# Fitting an antibody to an LPS-assembly lipoprotein

An aspartate sits in a short Pro-Asp-Asp loop between two strands of the LPS-assembly lipoprotein from Alphaproteobacteria, and both chains of the starting antibody Fv meet there.

Target sequence: MWLFDRRTLLILTAAALTGCGFAPAYGPSGPAAQLLDGVTVDAPKTRDEQLLVQELETRLGRTDQGRFELGYVLSFAEKRMAVTADNITTRFNLVGTVEYALRNPDDGTVLTKGSVSSFTGYSTTSSTVATLASERDARRRLATILADQIVTRLIAASPGLPE

Starting antibody: VH: EVQLVQSGAEVKKPGESLKISCKGSGYDFSRRSIGWVRQMPGKGLEWMGMISLYNMNTRYSPSFQGQVTISADKSITTAYLQWSSLKASDTAMYYCARLPLRRRSDEDSPWGQGTLVTVSS VL: DIVMTQTPLSSPVTLGQPASISCRSSQSNTDPLNPFTVSWLQQRPGQPPRLLIYKVSNRASGVPDRFSGSGAGTDFTLKISRVEAEDVGVYYCMQFQEGLATFGGGTKVEIK

The two are predicted to dock like this:
Amino acid sequence: MWLFDRRTLLILTAAALTGCGFAPAYGPSGPAAQLLDGVTVDAPKTRDEQLLVQELETRLGRTDQGRFELGYVLSFAEKRMAVTADNITTRFNLVGTVEYALRNPDDGTVLTKGSVSSFTGYSTTSSTVATLASERDARRRLATILADQIVTRLIAASPGLPE
Amino acid sequence: EVQLVQSGAEVKKPGESLKISCKGSGYDFSRRSIGWVRQMPGKGLEWMGMISLYNMNTRYSPSFQGQVTISADKSITTAYLQWSSLKASDTAMYYCARLPLRRRSDEDSPWGQGTLVTVSS
Amino acid sequence: DIVMTQTPLSSPVTLGQPASISCRSSQSNTDPLNPFTVSWLQQRPGQPPRLLIYKVSNRASGVPDRFSGSGAGTDFTLKISRVEAEDVGVYYCMQFQEGLATFGGGTKVEIK
Repeated sequence: MWLFDRRTLLILTAAALTGCGFAPAYGPSGPAAQLLDGVTVDAPKTRDEQLLVQELETRLGRTDQGRFELGYVLSFAEKRMAVTADNITTRFNLVGTVEYALRNPDDGTVLTKGSVSSFTGYSTTSSTVATLASERDARRRLATILADQIVTRLIAASPGLPE
Repeated sequence: EVQLVQSGAEVKKPGESLKISCKGSGYDFSRRSIGWVRQMPGKGLEWMGMISLYNMNTRYSPSFQGQVTISADKSITTAYLQWSSLKASDTAMYYCARLPLRRRSDEDSPWGQGTLVTVSS
Repeated sequence: DIVMTQTPLSSPVTLGQPASISCRSSQSNTDPLNPFTVSWLQQRPGQPPRLLIYKVSNRASGVPDRFSGSGAGTDFTLKISRVEAEDVGVYYCMQFQEGLATFGGGTKVEIK
């Protein structure tokens, strides 16, 4: 019993450290906690921006009254990577870049800023419908990667943010 | 009611120091910025600078950098504008203001009543 | 620094007639990384300024509906649909960005 209690205690301690609350941004009283439900993300103007904002708000929460504002400039560009002898493109790379700034909403002061980039690819060897689905999936996956990078950068910058 | 109440009028001589105050009430003082505005007799409005109560950082207009000191005391919800050595050209009305926010419904962005500073021999 | 150029300098108006005040910014307010907002202030004779319009077109608390704001990019307008005696004073456009505000030069509205 006591030997199992010690191993059970280590498992319970590890589970408590990893399972306390339901999101990593909820960590105990750390500076990153103020980002949760504290960031108002700029409204999207394009479909790609909608994908980015959806992912950002999933991780940060959604608020109109945030302690912080997050602005961004999103750019996606497609590049043809493989072409058949009949001049038909069979693969694209989708390259994405986001410049972002986290601001104090009371005076517009930039608190932290940065740039993130990544890429995804998709193939066109399927039917027209399958090709469109593959492109949409690639845009969604790229938006997810970029949002994760932005949130990671914000968490890393959080010790320097005002309380 | 959200208010900014300023200290009273001042009559000073050139070379004297001065610190005027702006007390906020009716809102969370520590979450908002306070700005200072000069209005010379018969002239328009000039932005002097501000203090962000989040982090106590100041930002000055280039024309006023090094000419005044902006500060605050959160414990008594008061912002300050300070001169180390007044000049006759500092004769003006001075307002504090809480500026409207870009993203919020900021229907009440109060201005203080003004503090008249007269600097004369 | 964003410069706010305000016209006219003086607007004498017959009671009950409209007035229109223009403000032009030196930069567009559409930069997503560093946007600014435009507000309009009223300063009646012998009084501190008060907020009339914020975020280009929203009336502040207690402001009559005869006041309206509009604009985008670099061009912004304050309109008074029917000027009343209590509307006499100086009107300023203002922008605020990253801890710095700038004001237009002011427009004096007075009754003919």

Antibody residues carry H: for the heavy chain or L: for the light chain, target residues have no prefix, and each chain is numbered sequentially. The aspartate is D107, which lies against H:M50 and L:F96. Nearby, CDR-L1 covers the strands around V73 and Y100, while CDR-H3 arginines pair with D42 and E69.

All structures here are modeled, so every effect on binding is a prediction rather than a measurement. Each mutant is built on and compared with the incumbent, the best design so far.

## 1. H:S33N, H:Y54Q, L:P32F

Combining H:S33N, H:Y54Q and L:P32F gives a mutant that ranks worse, so the starting design stays. In that design, H:S33 grazes D106 and D107, H:Y54 rests against N104 and P162, and L:P32 touches V73. The mutant has no reliable pose, so crowding by the larger residues and loss of tyrosine packing are only possible explanations.

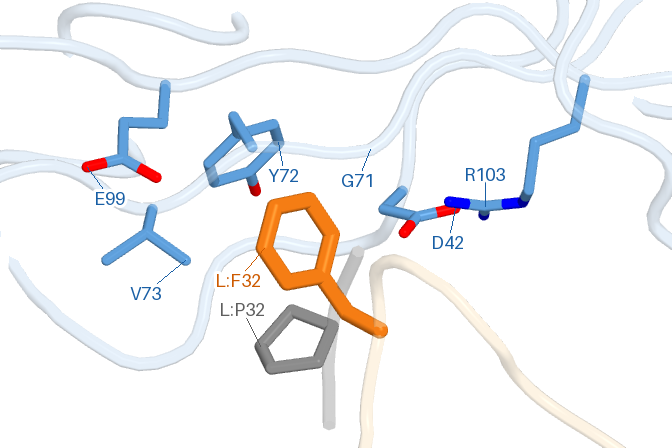
L:P32F is shown with the old side chain gray, the new one orange, and target residues including Y72, V73 and R103 blue. Here and below, any dashes link polar atoms that lie close in one sampled model; the description keeps to bonds found in a majority of the models.

## 2. L:P32E

L:P32E ranks about the same and is not kept. Glutamate gives up the contact with V73 and approaches the similarly charged E49. Meanwhile H:R102 gains a backbone hydrogen bond with P105 and contact with G108, which may compensate.

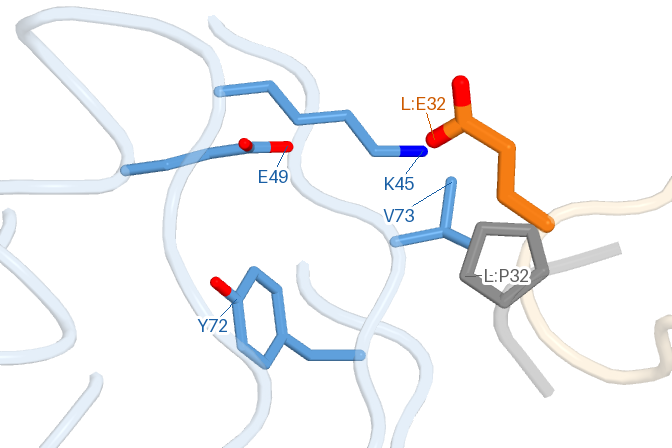
L:P32E appears with target residues K45, E49, Y72 and V73.

## 3. H:L101S

With H:L101S, the model finds binding about as likely as before, and the incumbent stands. Leucine lies against P105 and D106. Serine still touches D106 and hydrogen-bonds to the P105 backbone, suggesting that a small polar group can stand in for hydrophobic bulk here.

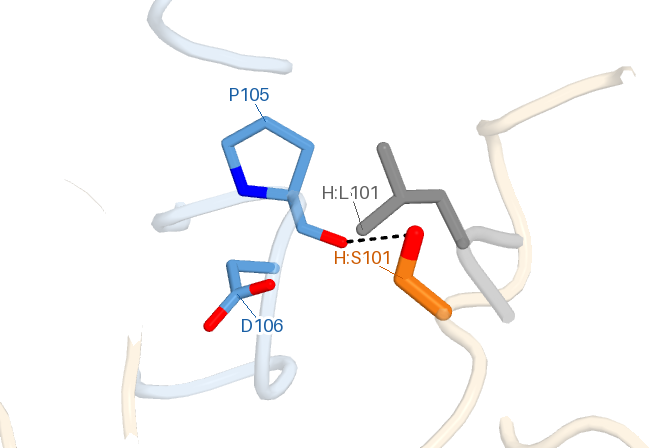
H:L101S is drawn beside target residues P105 and D106.

## 4. H:L101V, L:E98D

The mutant carrying H:L101V and L:E98D is expected to be a stronger binder and becomes the incumbent. Valine keeps only the D106 contact. In CDR-L3, glutamate makes a backbone hydrogen bond with D107, whereas aspartate makes one with G108 and also bonds to the V110 backbone.

H:S33 and H:S52 gain hydrogen bonds to D107, although L:G99 loses its own and the H:R32 salt bridge with D106 breaks. The shorter side chains may let the target loop settle differently, but neither change can be credited alone.

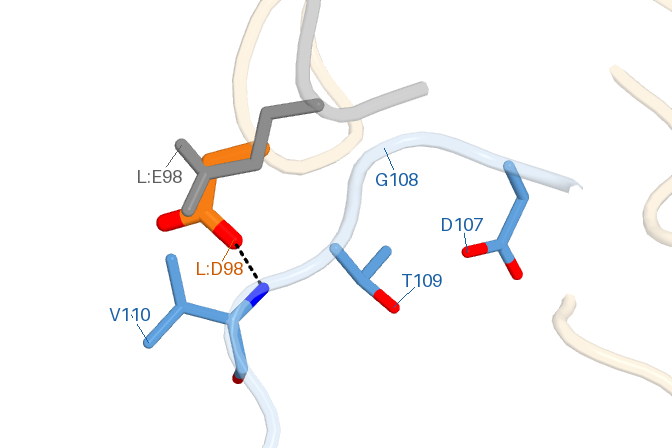
L:E98D is shown along target residues D107 to V110.

## 5. H:V101N, L:L33V, L:P35Q

Together, H:V101N, L:L33V and L:P35Q rank far worse and are discarded. In the incumbent, H:V101 touches D106, L:P35 touches R103, and L:L33 nestles among Y72, V73, E99 and Y100. A shorter valine may fail to fill that patch, though the mutant cannot be placed well enough to check.

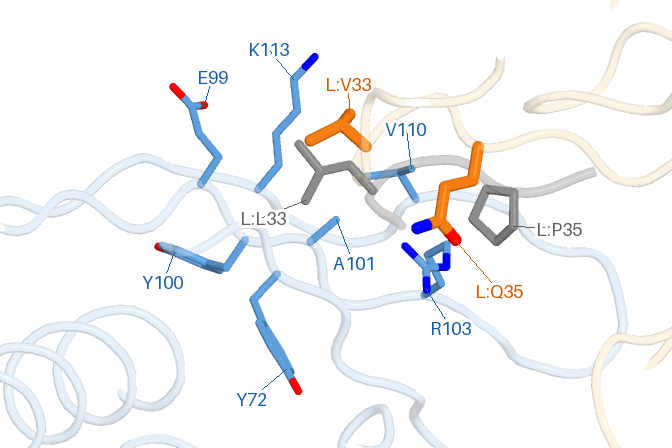
L:L33V and L:P35Q appear with target residues including Y72, E99, Y100 and R103.

## 6. H:L99M

H:L99M is level with the incumbent by the score and is not adopted. Neither side chain makes lasting contact with the target, which fits a neutral exchange of hydrophobic residues. Elsewhere, L:F96 loses touch with D107 at no evident cost.

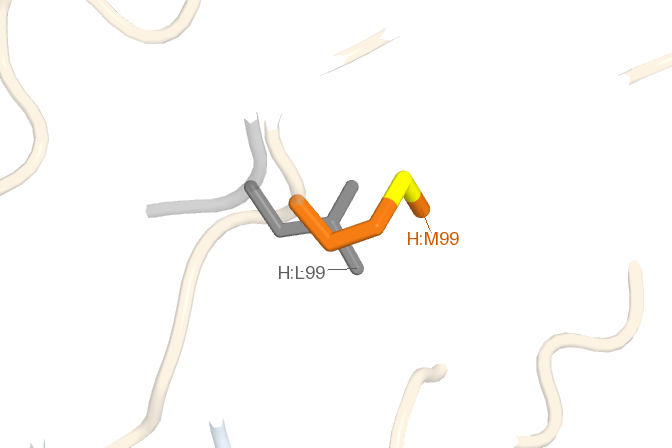
H:L99M is shown with no target residue near enough to draw.

## 7. L:P35D, L:F96N, L:Q97H

By the model, L:P35D, L:F96N and L:Q97H make the antibody less likely to bind, so the incumbent remains. Aspartate adds a salt bridge to the existing contact with R103 but also approaches E69, where repulsion may offset the gain. L:N96 only brushes D107, against which phenylalanine packs, and L:H97 loses a faint contact with G108. The separate effects cannot be untangled here.

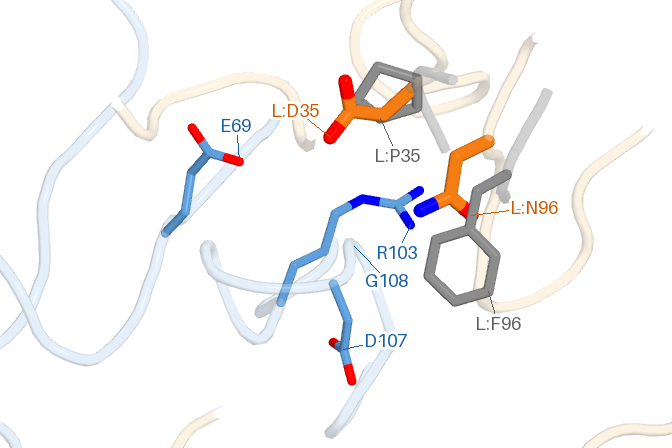
L:P35D and L:F96N are drawn with target residues E69, R103, D107 and G108.

## 8. H:R31Y, H:R103Y, L:L33I

The combination of H:R31Y, H:R103Y and L:L33I is far inferior by the score and is dropped. It removes both a possible repulsion between H:R31 and R67 and the salt bridge between H:R103 and E69. Isoleucine branches nearer the backbone than leucine and may fit poorly beside Y72 and Y100, but no dependable pose confirms this.

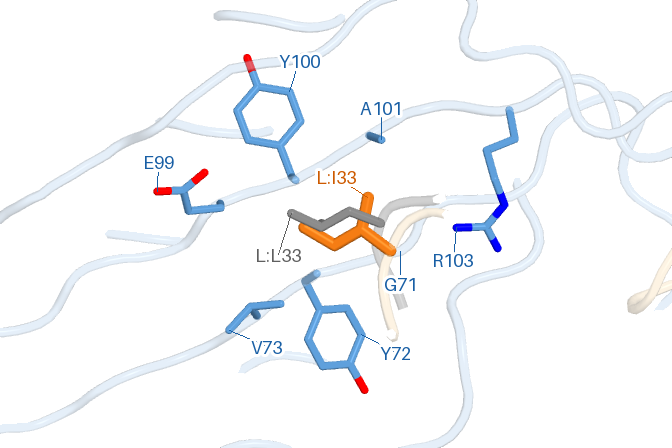
L:L33I is shown among target residues including Y72, V73, E99 and Y100.

## 9. L:L33N, L:D98G

With L:L33N and L:D98G, the mutant is expected to be a much weaker binder, and neither change is kept. Its placement is uncertain. Asparagine brings a polar amide to the leucine's packing site, while glycine removes the side chain that meets V110, so both light-chain footholds may suffer.

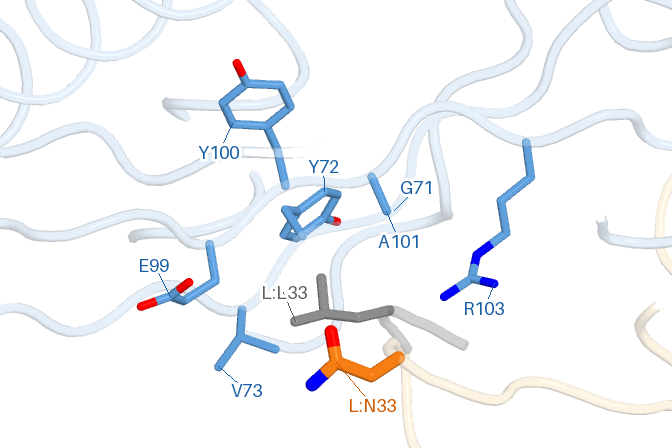
L:L33N appears with target residues G71 to V73, E99 to A101, and R103.

## 10. H:Y54R, L:L33E, L:G99Q

The mutant with H:Y54R, L:L33E and L:G99Q ranks far worse and is set aside. It loses a tyrosine that hydrogen-bonds to N104 and T109, puts a charge on the leucine's site beside E99, and enlarges a glycine that skims D107 and T109. Lost packing and repulsion are plausible causes, although no trustworthy pose emerges.

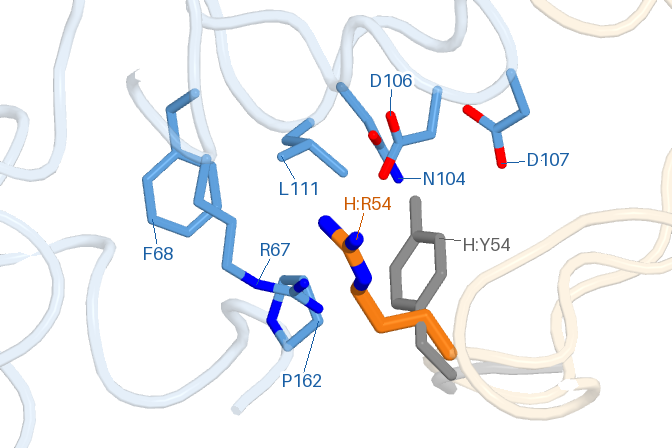
H:Y54R is laid onto the earlier design's pose, with target residues including N104, D107, L111 and P162.

## 11. H:L53V, H:R103L, H:S105P

The mutant with H:L53V, H:R103L and H:S105P is superior by the score and becomes the incumbent. Leucine gives up the arginine's salt bridge with E69 and contact with P105, the new proline merely grazes Q65, and neither H:L53 nor H:V53 steadily touches the target.

These local contacts do not explain the gain. It may be indirect, since H:R31 now bonds to the E163 backbone and H:R32 regains its salt bridge with D106, even as L:D98 lets go of V110.

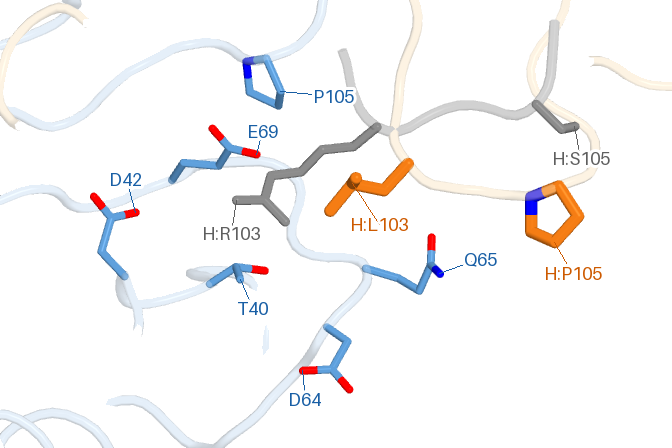
H:R103L and H:S105P are shown with target residues including D42, Q65, E69 and P105.

## 12. H:L103T, H:R104N, L:L33G

H:L103T, H:R104N and L:L33G make binding far less likely, by the model, and the incumbent holds. H:L103 has no stable contact to lose, and H:R104 rests against Q65. Glycine erases the side chain spanning Y72, V73 and E99 to A101, probably the greater loss, though the mutant's pose is unresolved.

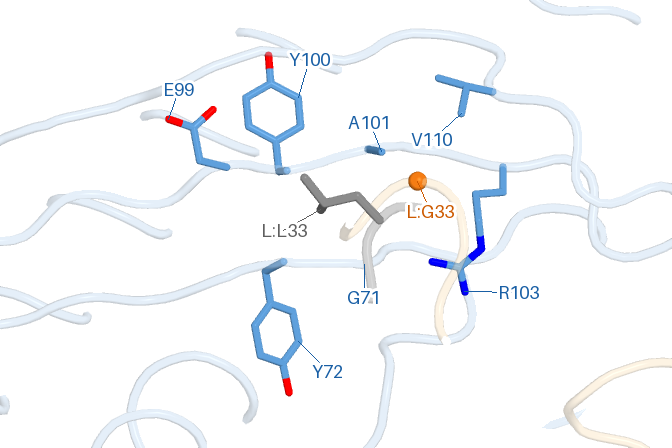
L:L33G is drawn with target residues including Y72, E99, Y100 and A101.

## 13. H:P105S, L:N34V, L:D98E

Introducing H:P105S, L:N34V and L:D98E yields a mutant that ranks worse and is not retained. Serine loses the light touch on Q65, and valine brushes V110 instead of G108. Glutamate lies against T109 without the aspartate's backbone bond to G108. This agrees with mutant 4 in suggesting that the shorter acid fits better, but neither comparison isolates it.

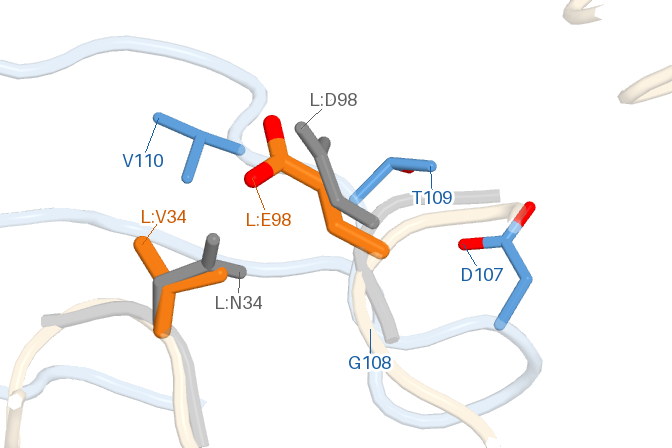
L:D98E and L:N34V appear beside target residues D107 to V110.

## 14. L:G99N

L:G99N is expected to give a weaker binder, so glycine stays. In this incumbent, L:G99 again makes a backbone hydrogen bond with D107. Asparagine trades it for a bond to T109, and neighboring L:D98 loses its backbone bond with G108. Glycine's conformational freedom may help the two backbones pair.

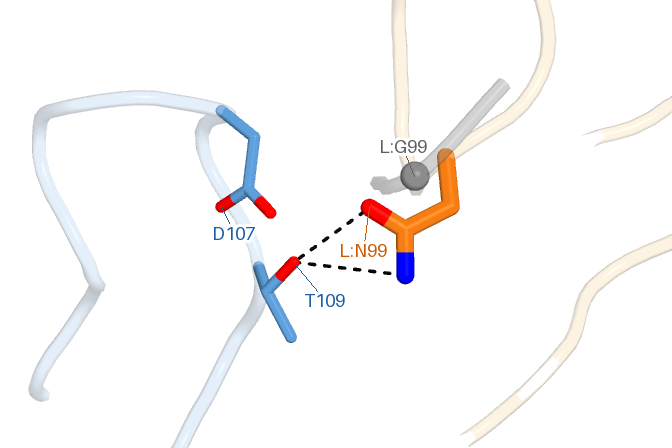
L:G99N is shown with target residues D107 and T109.

## 15. L:F96N

L:F96N ranks better and is carried forward. Phenylalanine lies against D107 and G108, whereas asparagine hydrogen-bonds to the D107 backbone, suggesting that a small amide suits this polar loop. L:D98 regains V110 and H:R102 bonds to the G66 backbone, although the H:R32 salt bridge and the H:S52 bond to D107 are lost.

The same change occurs in mutant 7, so that setback probably reflects its companions or its different background.

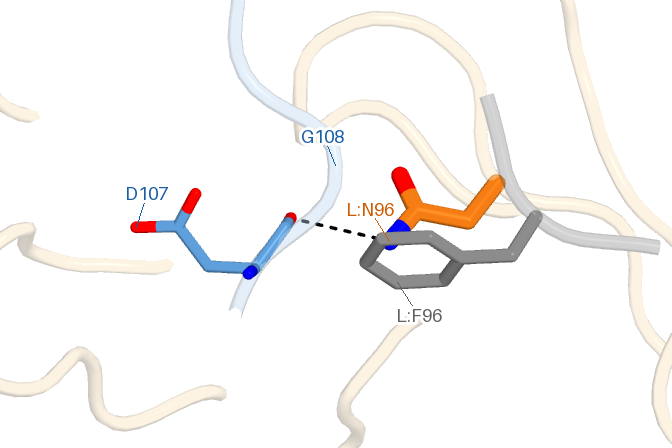
L:F96N is drawn beside target residues D107 and G108.

## 16. H:Y54S, L:Q97R, L:L100Y

A mutant bearing H:Y54S, L:Q97R and L:L100Y is inferior by the score, leaving the incumbent in place. Tyrosine hydrogen-bonds to N104, D107 and T109 and packs against D107, L111 and P162, while serine keeps only P162. The light-chain positions make little or no contact before or after, so losing the tyrosine is the likeliest cause.

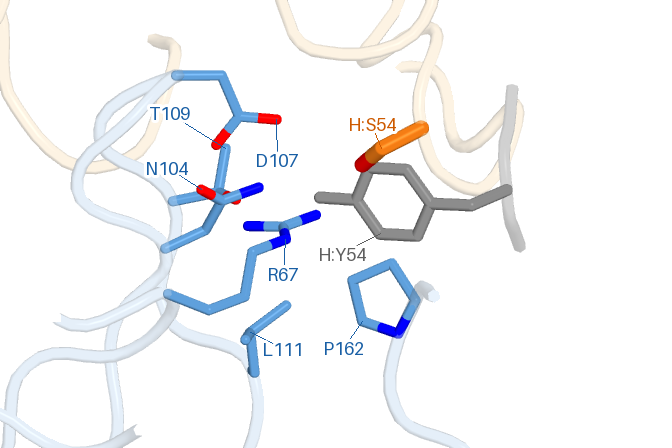
H:Y54S appears with target residues including N104, D107, T109, L111 and P162.

## 17. H:N57D, H:E107D

With H:N57D and H:E107D, the antibody is much less likely to bind, by the model, and both changes are dropped. Neither position steadily touches the target before or after, so direct contacts offer no explanation. Elsewhere, H:Y54 loses its bond to D107, H:R102 loses its bond to G66, and CDR-H3 packing shifts, which points to an indirect effect.

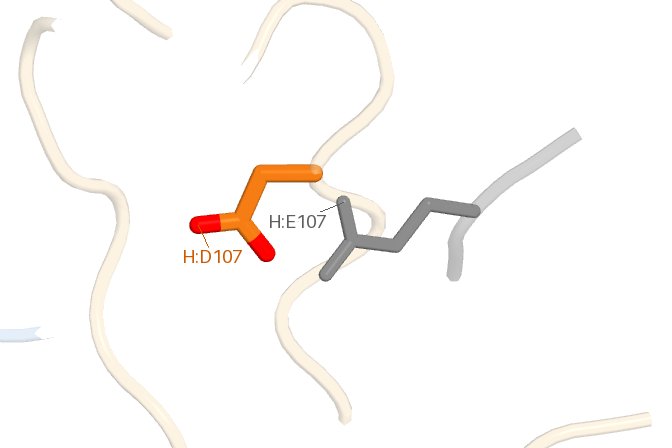
H:E107D is shown with the old binder laid onto the new pose and no target residue near enough to draw.

## What the target asks of a binder

The best design is mutant 15, which carries H:L53V, H:L101V, H:R103L, H:S105P, L:F96N and L:E98D. It ranks far better than the start, and its interface is predicted with moderate confidence.

Final antibody: VH: EVQLVQSGAEVKKPGESLKISCKGSGYDFSRRSIGWVRQMPGKGLEWMGMISVYNMNTRYSPSFQGQVTISADKSITTAYLQWSSLKASDTAMYYCARLPVRLRPDEDSPWGQGTLVTVSS VL: DIVMTQTPLSSPVTLGQPASISCRSSQSNTDPLNPFTVSWLQQRPGQPPRLLIYKVSNRASGVPDRFSGSGAGTDFTLKISRVEAEDVGVYYCMQNQDGLATFGGGTKVEIK

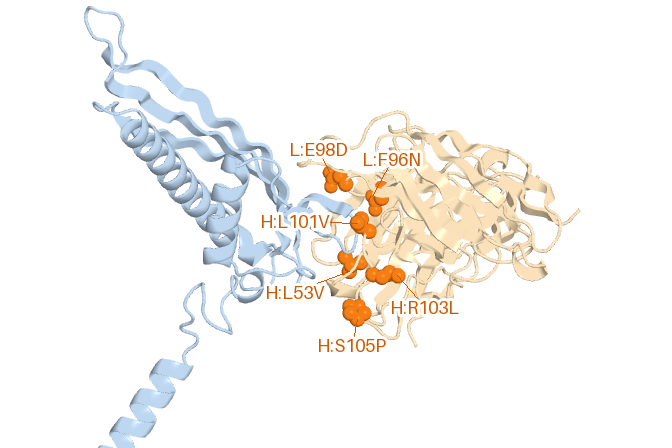
The final complex shows the target in pale blue, the antibody in pale orange, and side chains that differ from the start as orange spheres.

The predictions favor a binder that surrounds the D107 loop with compact side chains and hydrogen-bonds to the target's backbone. L:N96 and L:D98 supply short polar groups, with a flexible glycine preferred next to them at L:G99. From the heavy chain, H:S33 bonds to D107, H:V101 packs against the loop, H:R102 engages the P105 and G66 backbones, and H:R104 offers D106 a positive charge.

Two larger side chains appear to anchor this arrangement: leucine L:L33 on the strands around Y72 and Y100, and tyrosine H:Y54, which combines ring packing with hydrogen bonding. Every mutant that replaces either ranks lower, although each also carries other changes.

The predictions argue against shrinking, reshaping or charging those anchors, and against disturbing the backbone pairing of CDR-L3. They also discourage judging a change by one contact: a design can lose a salt bridge and rise, gain one and fall, or fall sharply through positions that make no steady contact at all.